The target is the TrpR-related protein YerC/YecD from Bacillota.

Target sequence: MCAKRSGDPAIEQLLEAIIKLQSIEECYDFFEELTTPKELQALSQRLEVAKLLLNGNTYMEIEAETGASTAIISRVKRILHNGNGSYRLMLNRLEQQSQ

Starting antibody Fv, numbered sequentially along each chain: VH: QVQLVQSGAEVKKPGSSVKVSCKASGGRLFNNPISWVRQAPGQGLEWMGWITPSNGRTNYAQKFQGRVIITADESSNTAYMELNSLKSEDTAVYYCAKPGIPLEYDPSGGSLGYSIIWGQGTMVTVSS VL: DIVLTQTPLSLPVSLGDQASISCRSSQSLVDSDGDSYLHWYLQKPGQSPKLLIYKASNRHSGVPDRFSGSGSGTDFTLKISRVEAEDLGVYFCSQHVSGFVYTFGAGTKLELK

All structures and outcomes here are computed rather than measured, with each replacement judged by how a structure prediction model scores the interface.

## Design 1

Light-chain Phe100, in CDR-L3, rests against target Ala64. What follows from replacing it, Phe100 to Ser?

Prediction: The design ranks worse than its parent, the best design so far, which is kept. The model finds no reliable binding arrangement. Serine may be too small to cover the surface that the ring covers.

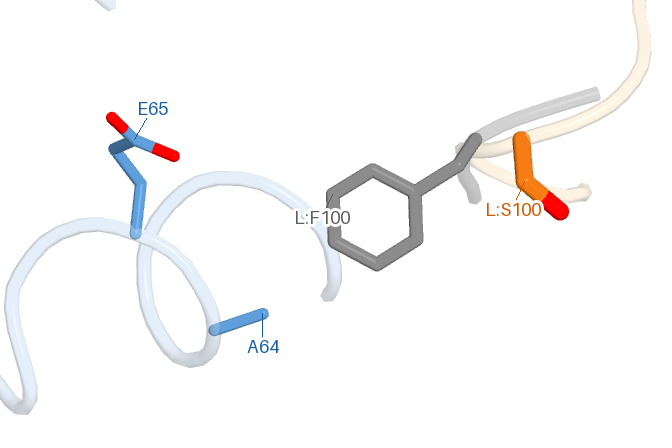
Light-chain Phe100 to Ser, with the old side chain gray, the new one orange, and target Ala64 and Glu65 blue. These views use one predicted model apiece and draw its polar contacts as dashes; a bond that most other predictions lack is treated as absent in the text.

## Design 2

Heavy-chain Gly26 in CDR-H1 grazes target Gln96 and Gln97, while light-chain Tyr37 in CDR-L1 lies against target Asn57 and Thr58. How do Gly26 to Met and Tyr37 to Asn fare together?

Prediction: They rank about level with the parent, which stays. The methionine meets target Gln96, but the asparagine only brushes target Thr58. Elsewhere, a hydrogen bond to target Gln97 appears and those to Tyr59 and Glu95 from light-chain Asp31 and heavy-chain Ile101 disappear. Gains and losses may cancel.

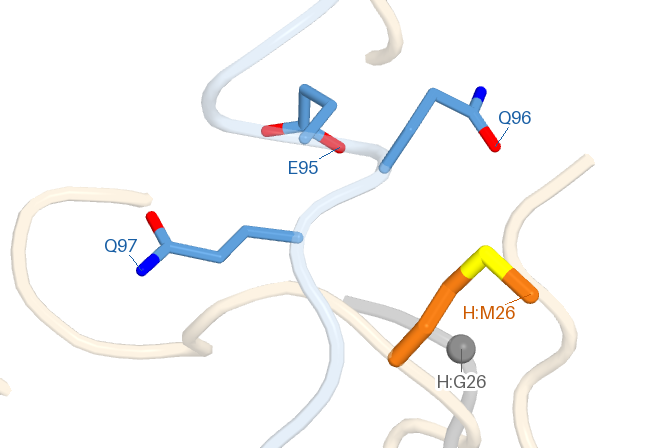
Heavy-chain Gly26 to Met, beside target Glu95, Gln96 and Gln97.

## Design 3

What if the light-chain ring next to target Ala64 is exchanged for a polar one, Phe100 to His?

Prediction: Predicted binding is essentially unchanged, and the parent keeps phenylalanine. Histidine hydrogen-bonds to target Asn57 and sits against target Glu61, bonding to it through the backbone. Since histidine is tolerated and serine is not, this position seems to need a ring's bulk more than hydrophobicity.

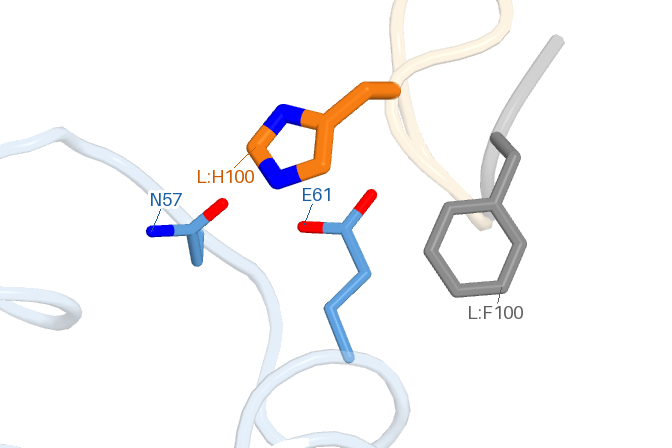
Light-chain Phe100 to His near target Asn57 and Glu61, with the old binder laid onto the new pose.

## Design 4

Heavy-chain Ser111 in CDR-H3 makes only slight contact with target His81. Does Ser111 to Thr matter?

Prediction: The ranking hardly moves, and serine is retained. Threonine has the same faint contact with target His81, so its extra methyl group probably finds little to engage.

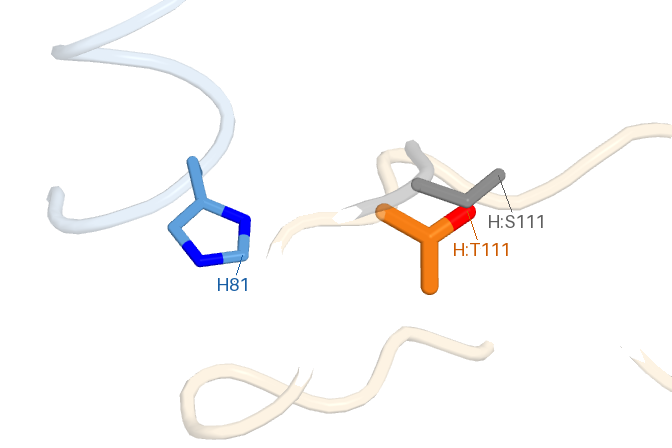
Heavy-chain Ser111 to Thr, beside target His81.

## Design 5

Light-chain Asp31 in CDR-L1 contacts target Thr58 and hydrogen-bonds to the backbone of target Tyr59. Light-chain His96 in CDR-L3 skims target Gly56, Asn57, Thr58 and Glu61. What is the effect of Asp31 to Leu with His96 to Ser?

Prediction: The pair comes out behind in the prediction and is dropped. The model cannot place the antibody with confidence. Leucine's side chain cannot accept the hydrogen bond, and serine may leave a gap, but their effects cannot be separated.

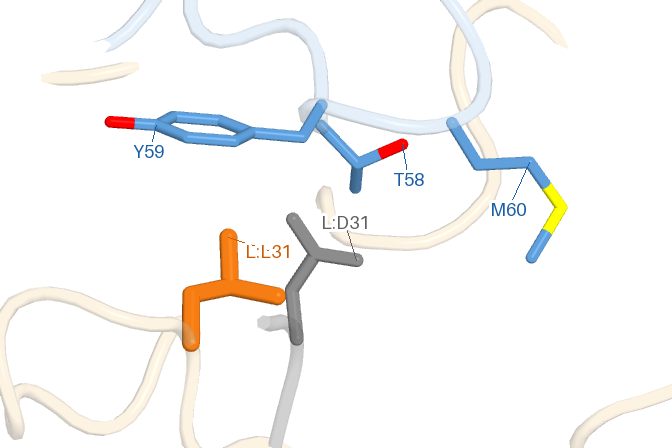
Light-chain Asp31 to Leu, laid onto the parent's pose near target Thr58, Tyr59 and Met60.

## Design 6

Heavy-chain Gly100 in CDR-H3 lightly touches target Leu54, Asn55 and Glu95, and light-chain Val97 in CDR-L3 brushes target Thr58 and Met60. How does the design respond to Gly100 to Lys plus Val97 to Leu?

Prediction: Predicted binding is reduced, no dependable pose emerges, and the parent stands. Both replacements add bulk close to the target, so crowding is plausible, though either one could be responsible.

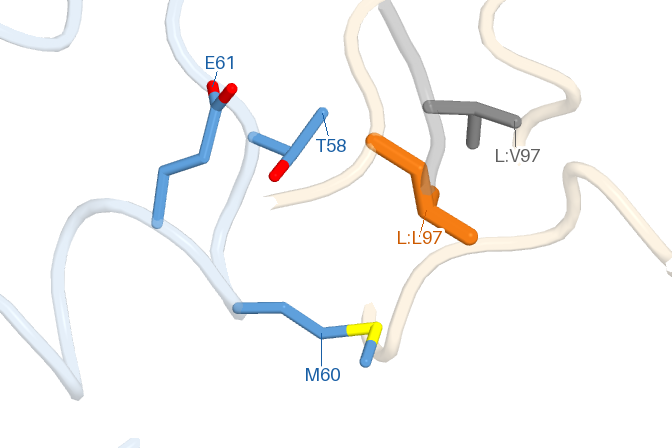
Light-chain Val97 to Leu, beside target Thr58, Met60 and Glu61.

## Design 7

Heavy-chain Pro33 in CDR-H1 just reaches target Asn55. Where does Pro33 to Arg rank?

Prediction: It ranks better and becomes the parent. Arginine forms salt bridges with target Glu61 and Glu65, which lie a turn apart on a helix. Its long, positively charged side chain probably helps by reaching an acidic patch that proline cannot use.

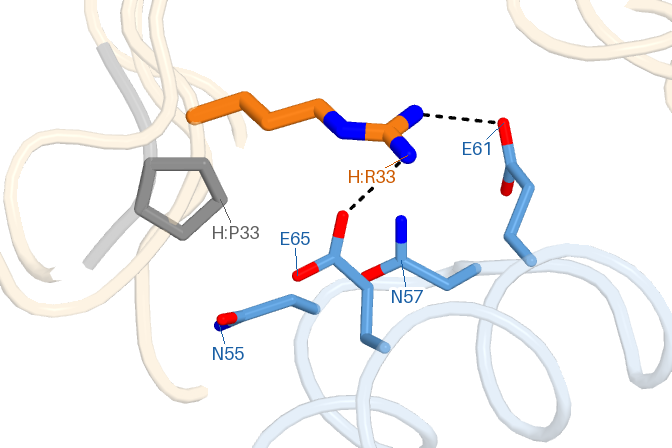
Heavy-chain Pro33 to Arg, with target Asn55, Asn57, Glu61 and Glu65.

## Design 8

Heavy-chain Gly27 in CDR-H1 has glancing contact with target Glu95 and Gln96. What does Gly27 to Ser do?

Prediction: The design is comparable to the parent by the score and is not adopted. Serine hydrogen-bonds to target Glu95, while heavy-chain Asn32 loses its bond to target Asn55. The exchange appears roughly even.

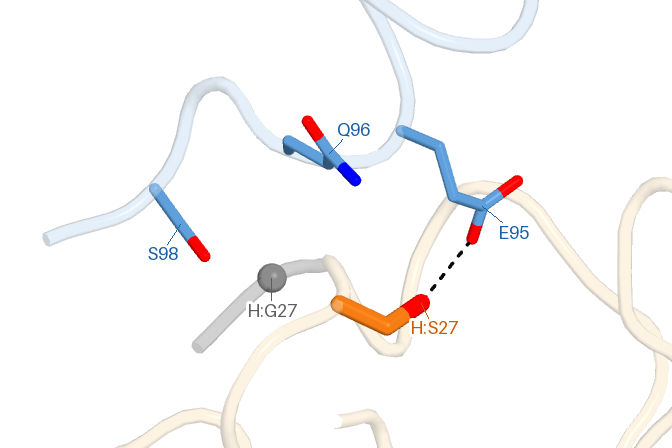
Heavy-chain Gly27 to Ser, near target Glu95, Gln96 and Ser98.

## Design 9

Heavy-chain Pro99 in CDR-H3 sits against target Asn55. How does Pro99 to Thr compare?

Prediction: It is inferior by the score, so proline stays. Threonine still meets target Asn55, and the light chain gains contacts with target Thr58 and Tyr59. However, heavy-chain Leu103 parts from target Asn92, and heavy-chain Leu112 from target Lys77. Proline's rigid ring may hold the rest of this long loop in position.

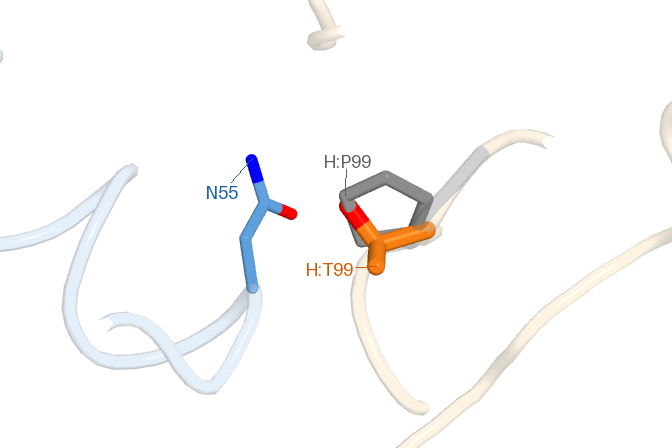
Heavy-chain Pro99 to Thr, beside target Asn55.

## Design 10

Heavy-chain Gly27 grazes target Glu95 and Gln96, and light-chain Gly99 in CDR-L3 grazes target Met60. What happens with Gly27 to Arg and Gly99 to Leu together?

Prediction: This design falls far behind in the prediction and is discarded. Its placement on the target is uncertain, so contacts offer no explanation. Large side chains may crowd or reshape these loops, but neither replacement can be singled out.

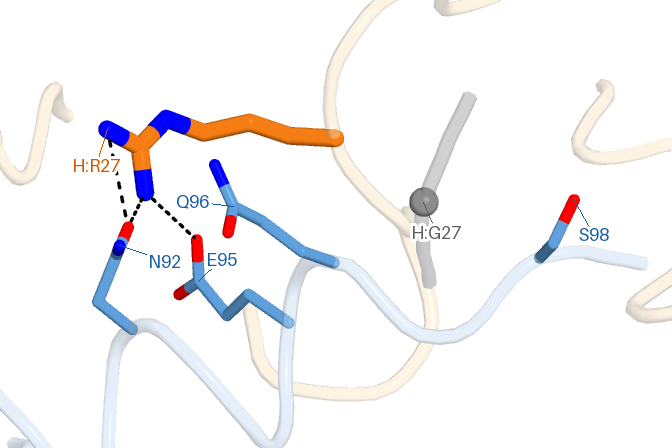
Heavy-chain Gly27 to Arg, with target Asn92, Glu95, Gln96 and Ser98.

## Design 11

Heavy-chain Leu112 in CDR-H3 nestles among target Leu53, Lys77, Leu80 and His81, and its backbone hydrogen-bonds to target Arg88. How does Leu112 to Phe fare?

Prediction: It ranks worse, and leucine is kept. The ring adds contact with target Leu54 but gives up His81 and the bond to Arg88. Heavy-chain Pro102 also loses target Leu54, and heavy-chain Gly110 its bond to target His81. Phenylalanine is hydrophobic too, but its size probably displaces the loop.

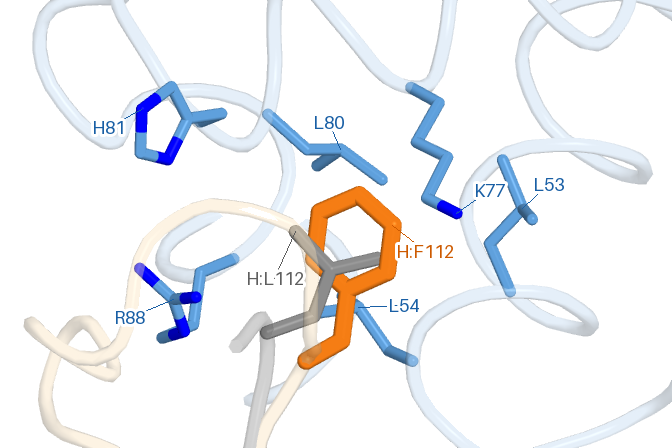
Heavy-chain Leu112 to Phe, among target Leu53, Leu54, Lys77, Leu80, His81 and Arg88.

## Design 12

Heavy-chain Lys98 in CDR-H3 forms a salt bridge with target Glu95. What is the result of Lys98 to Asp?

Prediction: Predicted binding is greatly reduced, and the parent remains. The model settles on no trustworthy pose. Aspartate cannot form that salt bridge, and its negative charge is likely to repel the glutamate.

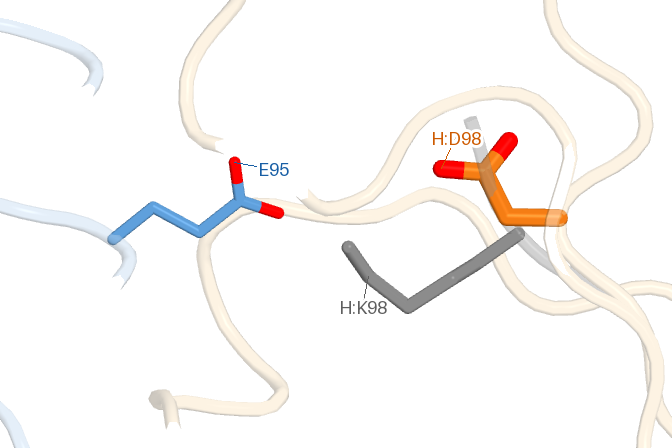
Heavy-chain Lys98 to Asp, laid onto the parent's pose near target Glu95.

## Design 13

Light-chain Gly99 has only marginal contact with target Met60. What comes of Gly99 to Ser?

Prediction: The two designs finish about even, so glycine stays. Serine lies against target Glu61 without evident benefit. A small side chain seems to fit here, which leaves open whether the leucine in design 10 does.

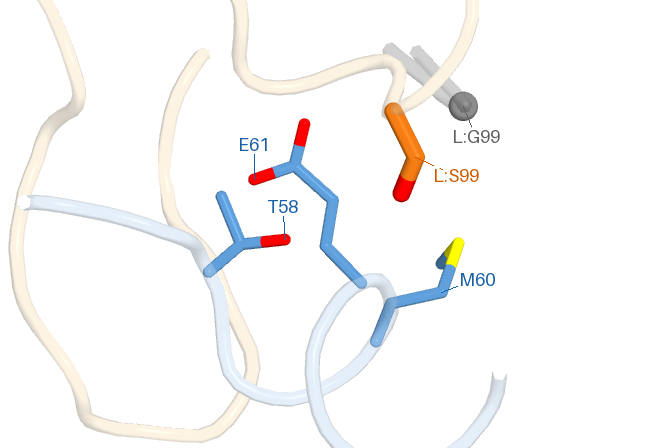
Light-chain Gly99 to Ser, near target Thr58, Met60 and Glu61.

## Design 14

Heavy-chain Arg33 pairs with target Glu61 and Glu65 through salt bridges. Where does Arg33 to Asn land?

Prediction: Asparagine comes out behind in the prediction, and arginine is carried on. The shorter, neutral side chain makes no consistent target contact, although light-chain Phe100 gains a backbone hydrogen bond to target Glu61. With proline and asparagine both trailing arginine, reach and positive charge appear to be what count.

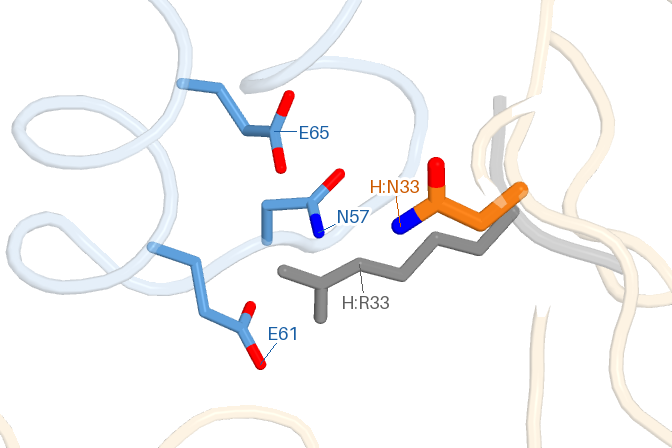
Heavy-chain Arg33 to Asn, with target Asn57, Glu61 and Glu65.

## Design 15

Heavy-chain Asn32 in CDR-H1 hydrogen-bonds to target Asn55. What does Asn32 to Tyr bring?

Prediction: The design ranks far worse and is set aside, with no convincing pose. Losing the hydrogen bond is probably not the whole cause, since design 8 loses it and holds level. The large ring may simply lack room.

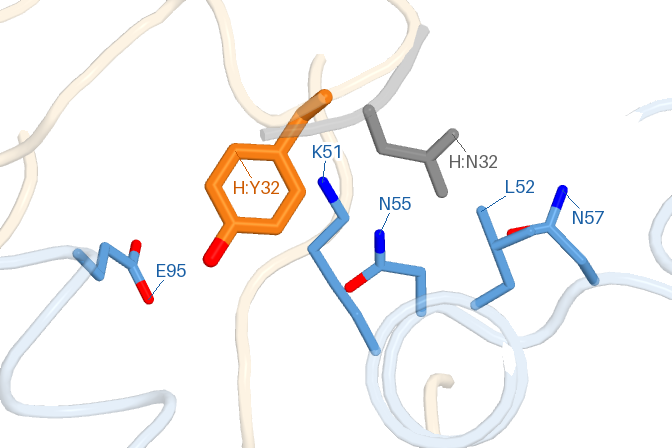
Heavy-chain Asn32 to Tyr, near target Lys51, Leu52, Asn55, Asn57 and Glu95.

## Design 16

Heavy-chain Asn31 in CDR-H1 hydrogen-bonds through its backbone to target Lys51. What does Asn31 to Phe bring?

Prediction: Predicted binding is improved, making this the new parent. The backbone bond survives, and the ring settles against target Lys51, Leu91, Leu94 and Glu95. It probably covers a hydrophobic patch formed by the leucines and the carbon stems of the charged residues.

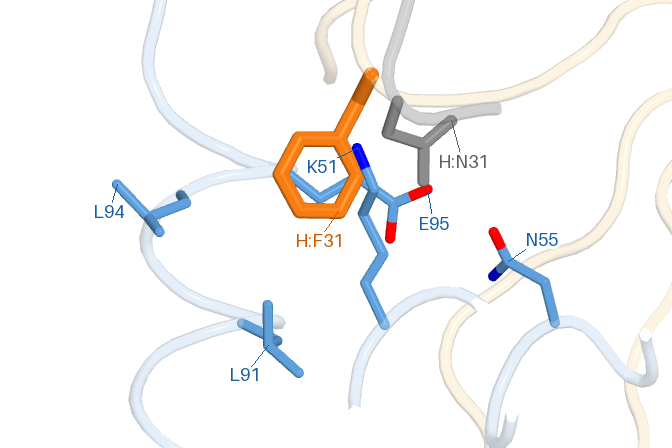
Heavy-chain Asn31 to Phe, near target Lys51, Asn55, Leu91, Leu94 and Glu95.

## Design 17

Light-chain Asp31 touches target Thr58 and bonds to the backbone of target Tyr59. Does lengthening it, Asp31 to Glu, make a difference?

Prediction: Predicted binding is about the same, and aspartate remains. Glutamate keeps the Thr58 contact but loses the hydrogen bond, which therefore seems dispensable. The setback in design 5 may instead reflect the lost charge or the accompanying replacement.

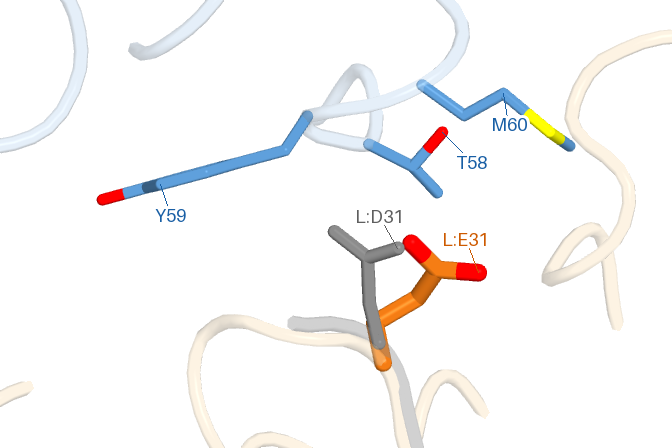
Light-chain Asp31 to Glu, beside target Thr58, Tyr59 and Met60.

## Design 18

Heavy-chain Thr52 in CDR-H2 has no lasting target contact, and heavy-chain Tyr105 in CDR-H3 leans on target Arg88. How do Thr52 to Asn and Tyr105 to Pro perform together?

Prediction: The pair is superior by the score, and both are carried forward. Asparagine hydrogen-bonds to target Glu65, and proline keeps the Arg88 contact. The light chain gains contacts with target Asn57, Tyr59 and Glu61, while heavy-chain Arg33 loses its salt bridge to Glu61. The new bond or a stiffer loop could explain the gain, but neither replacement is tested alone.

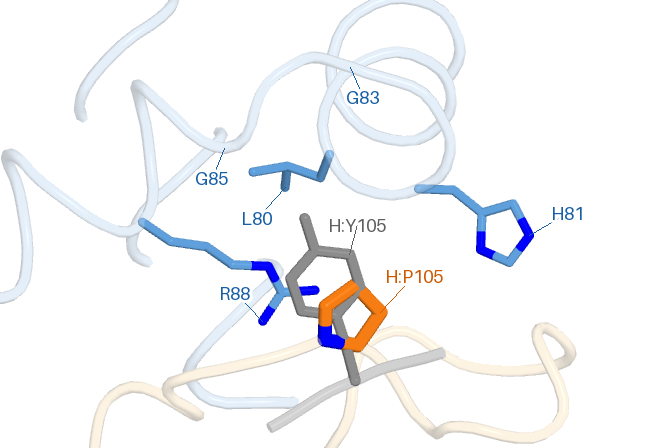
Heavy-chain Tyr105 to Pro, with target Leu80, His81 and Arg88.

## What the predictions favor

Design 18 is the best overall, ranking far above the start with a confidently predicted interface. Its replacements are all in the heavy chain: Asn31 to Phe, Pro33 to Arg, Thr52 to Asn and Tyr105 to Pro.

Final sequence: VH: QVQLVQSGAEVKKPGSSVKVSCKASGGRLFFNRISWVRQAPGQGLEWMGWINPSNGRTNYAQKFQGRVIITADESSNTAYMELNSLKSEDTAVYYCAKPGIPLEPDPSGGSLGYSIIWGQGTMVTVSS VL: DIVLTQTPLSLPVSLGDQASISCRSSQSLVDSDGDSYLHWYLQKPGQSPKLLIYKASNRHSGVPDRFSGSGSGTDFTLKISRVEAEDLGVYFCSQHVSGFVYTFGAGTKLELK

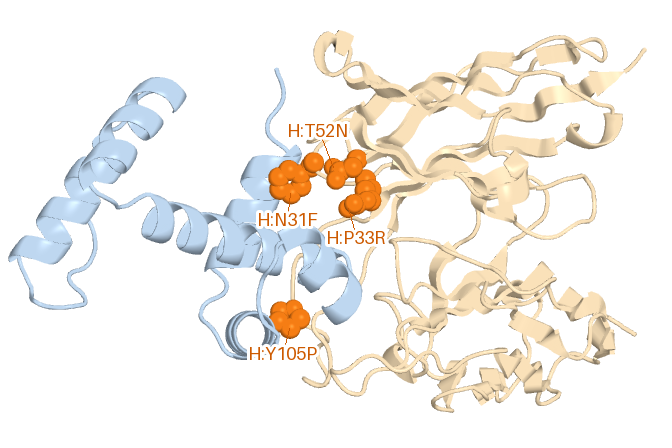
The final complex, with the target pale blue, the antibody pale orange, and side chains that differ from the start as orange spheres.

The predictions favor positive charges facing the target's glutamates, with heavy-chain Arg33 at Glu65 and Lys98 at Glu95. They also favor hydrophobic side chains sized to their sites: heavy-chain Phe31 against target Leu91 and Leu94, and heavy-chain Leu112 beside target Leu53 and Leu80. Around target Asn55, compact heavy-chain Asn32 and rigid Pro99 are preferred. Heavy-chain Asn52 and Pro105 are supported only as a pair.

In the light chain, the modelled interface uses a ring at position 100, Asp or Glu at 31 beside target Thr58, and salt bridges from Asp33 and Asp35, neither of them varied, to target Lys77.

The predictions disfavor reversing the charge at heavy-chain 98, removing it at 33, putting aromatic rings at 32 or 112, and trading proline for threonine at 99. Shrinking light-chain Phe100 to serine also costs predicted binding. Large side chains in place of interface glycines deserve caution, although that evidence comes from paired replacements and methionine at heavy-chain 26 is tolerated.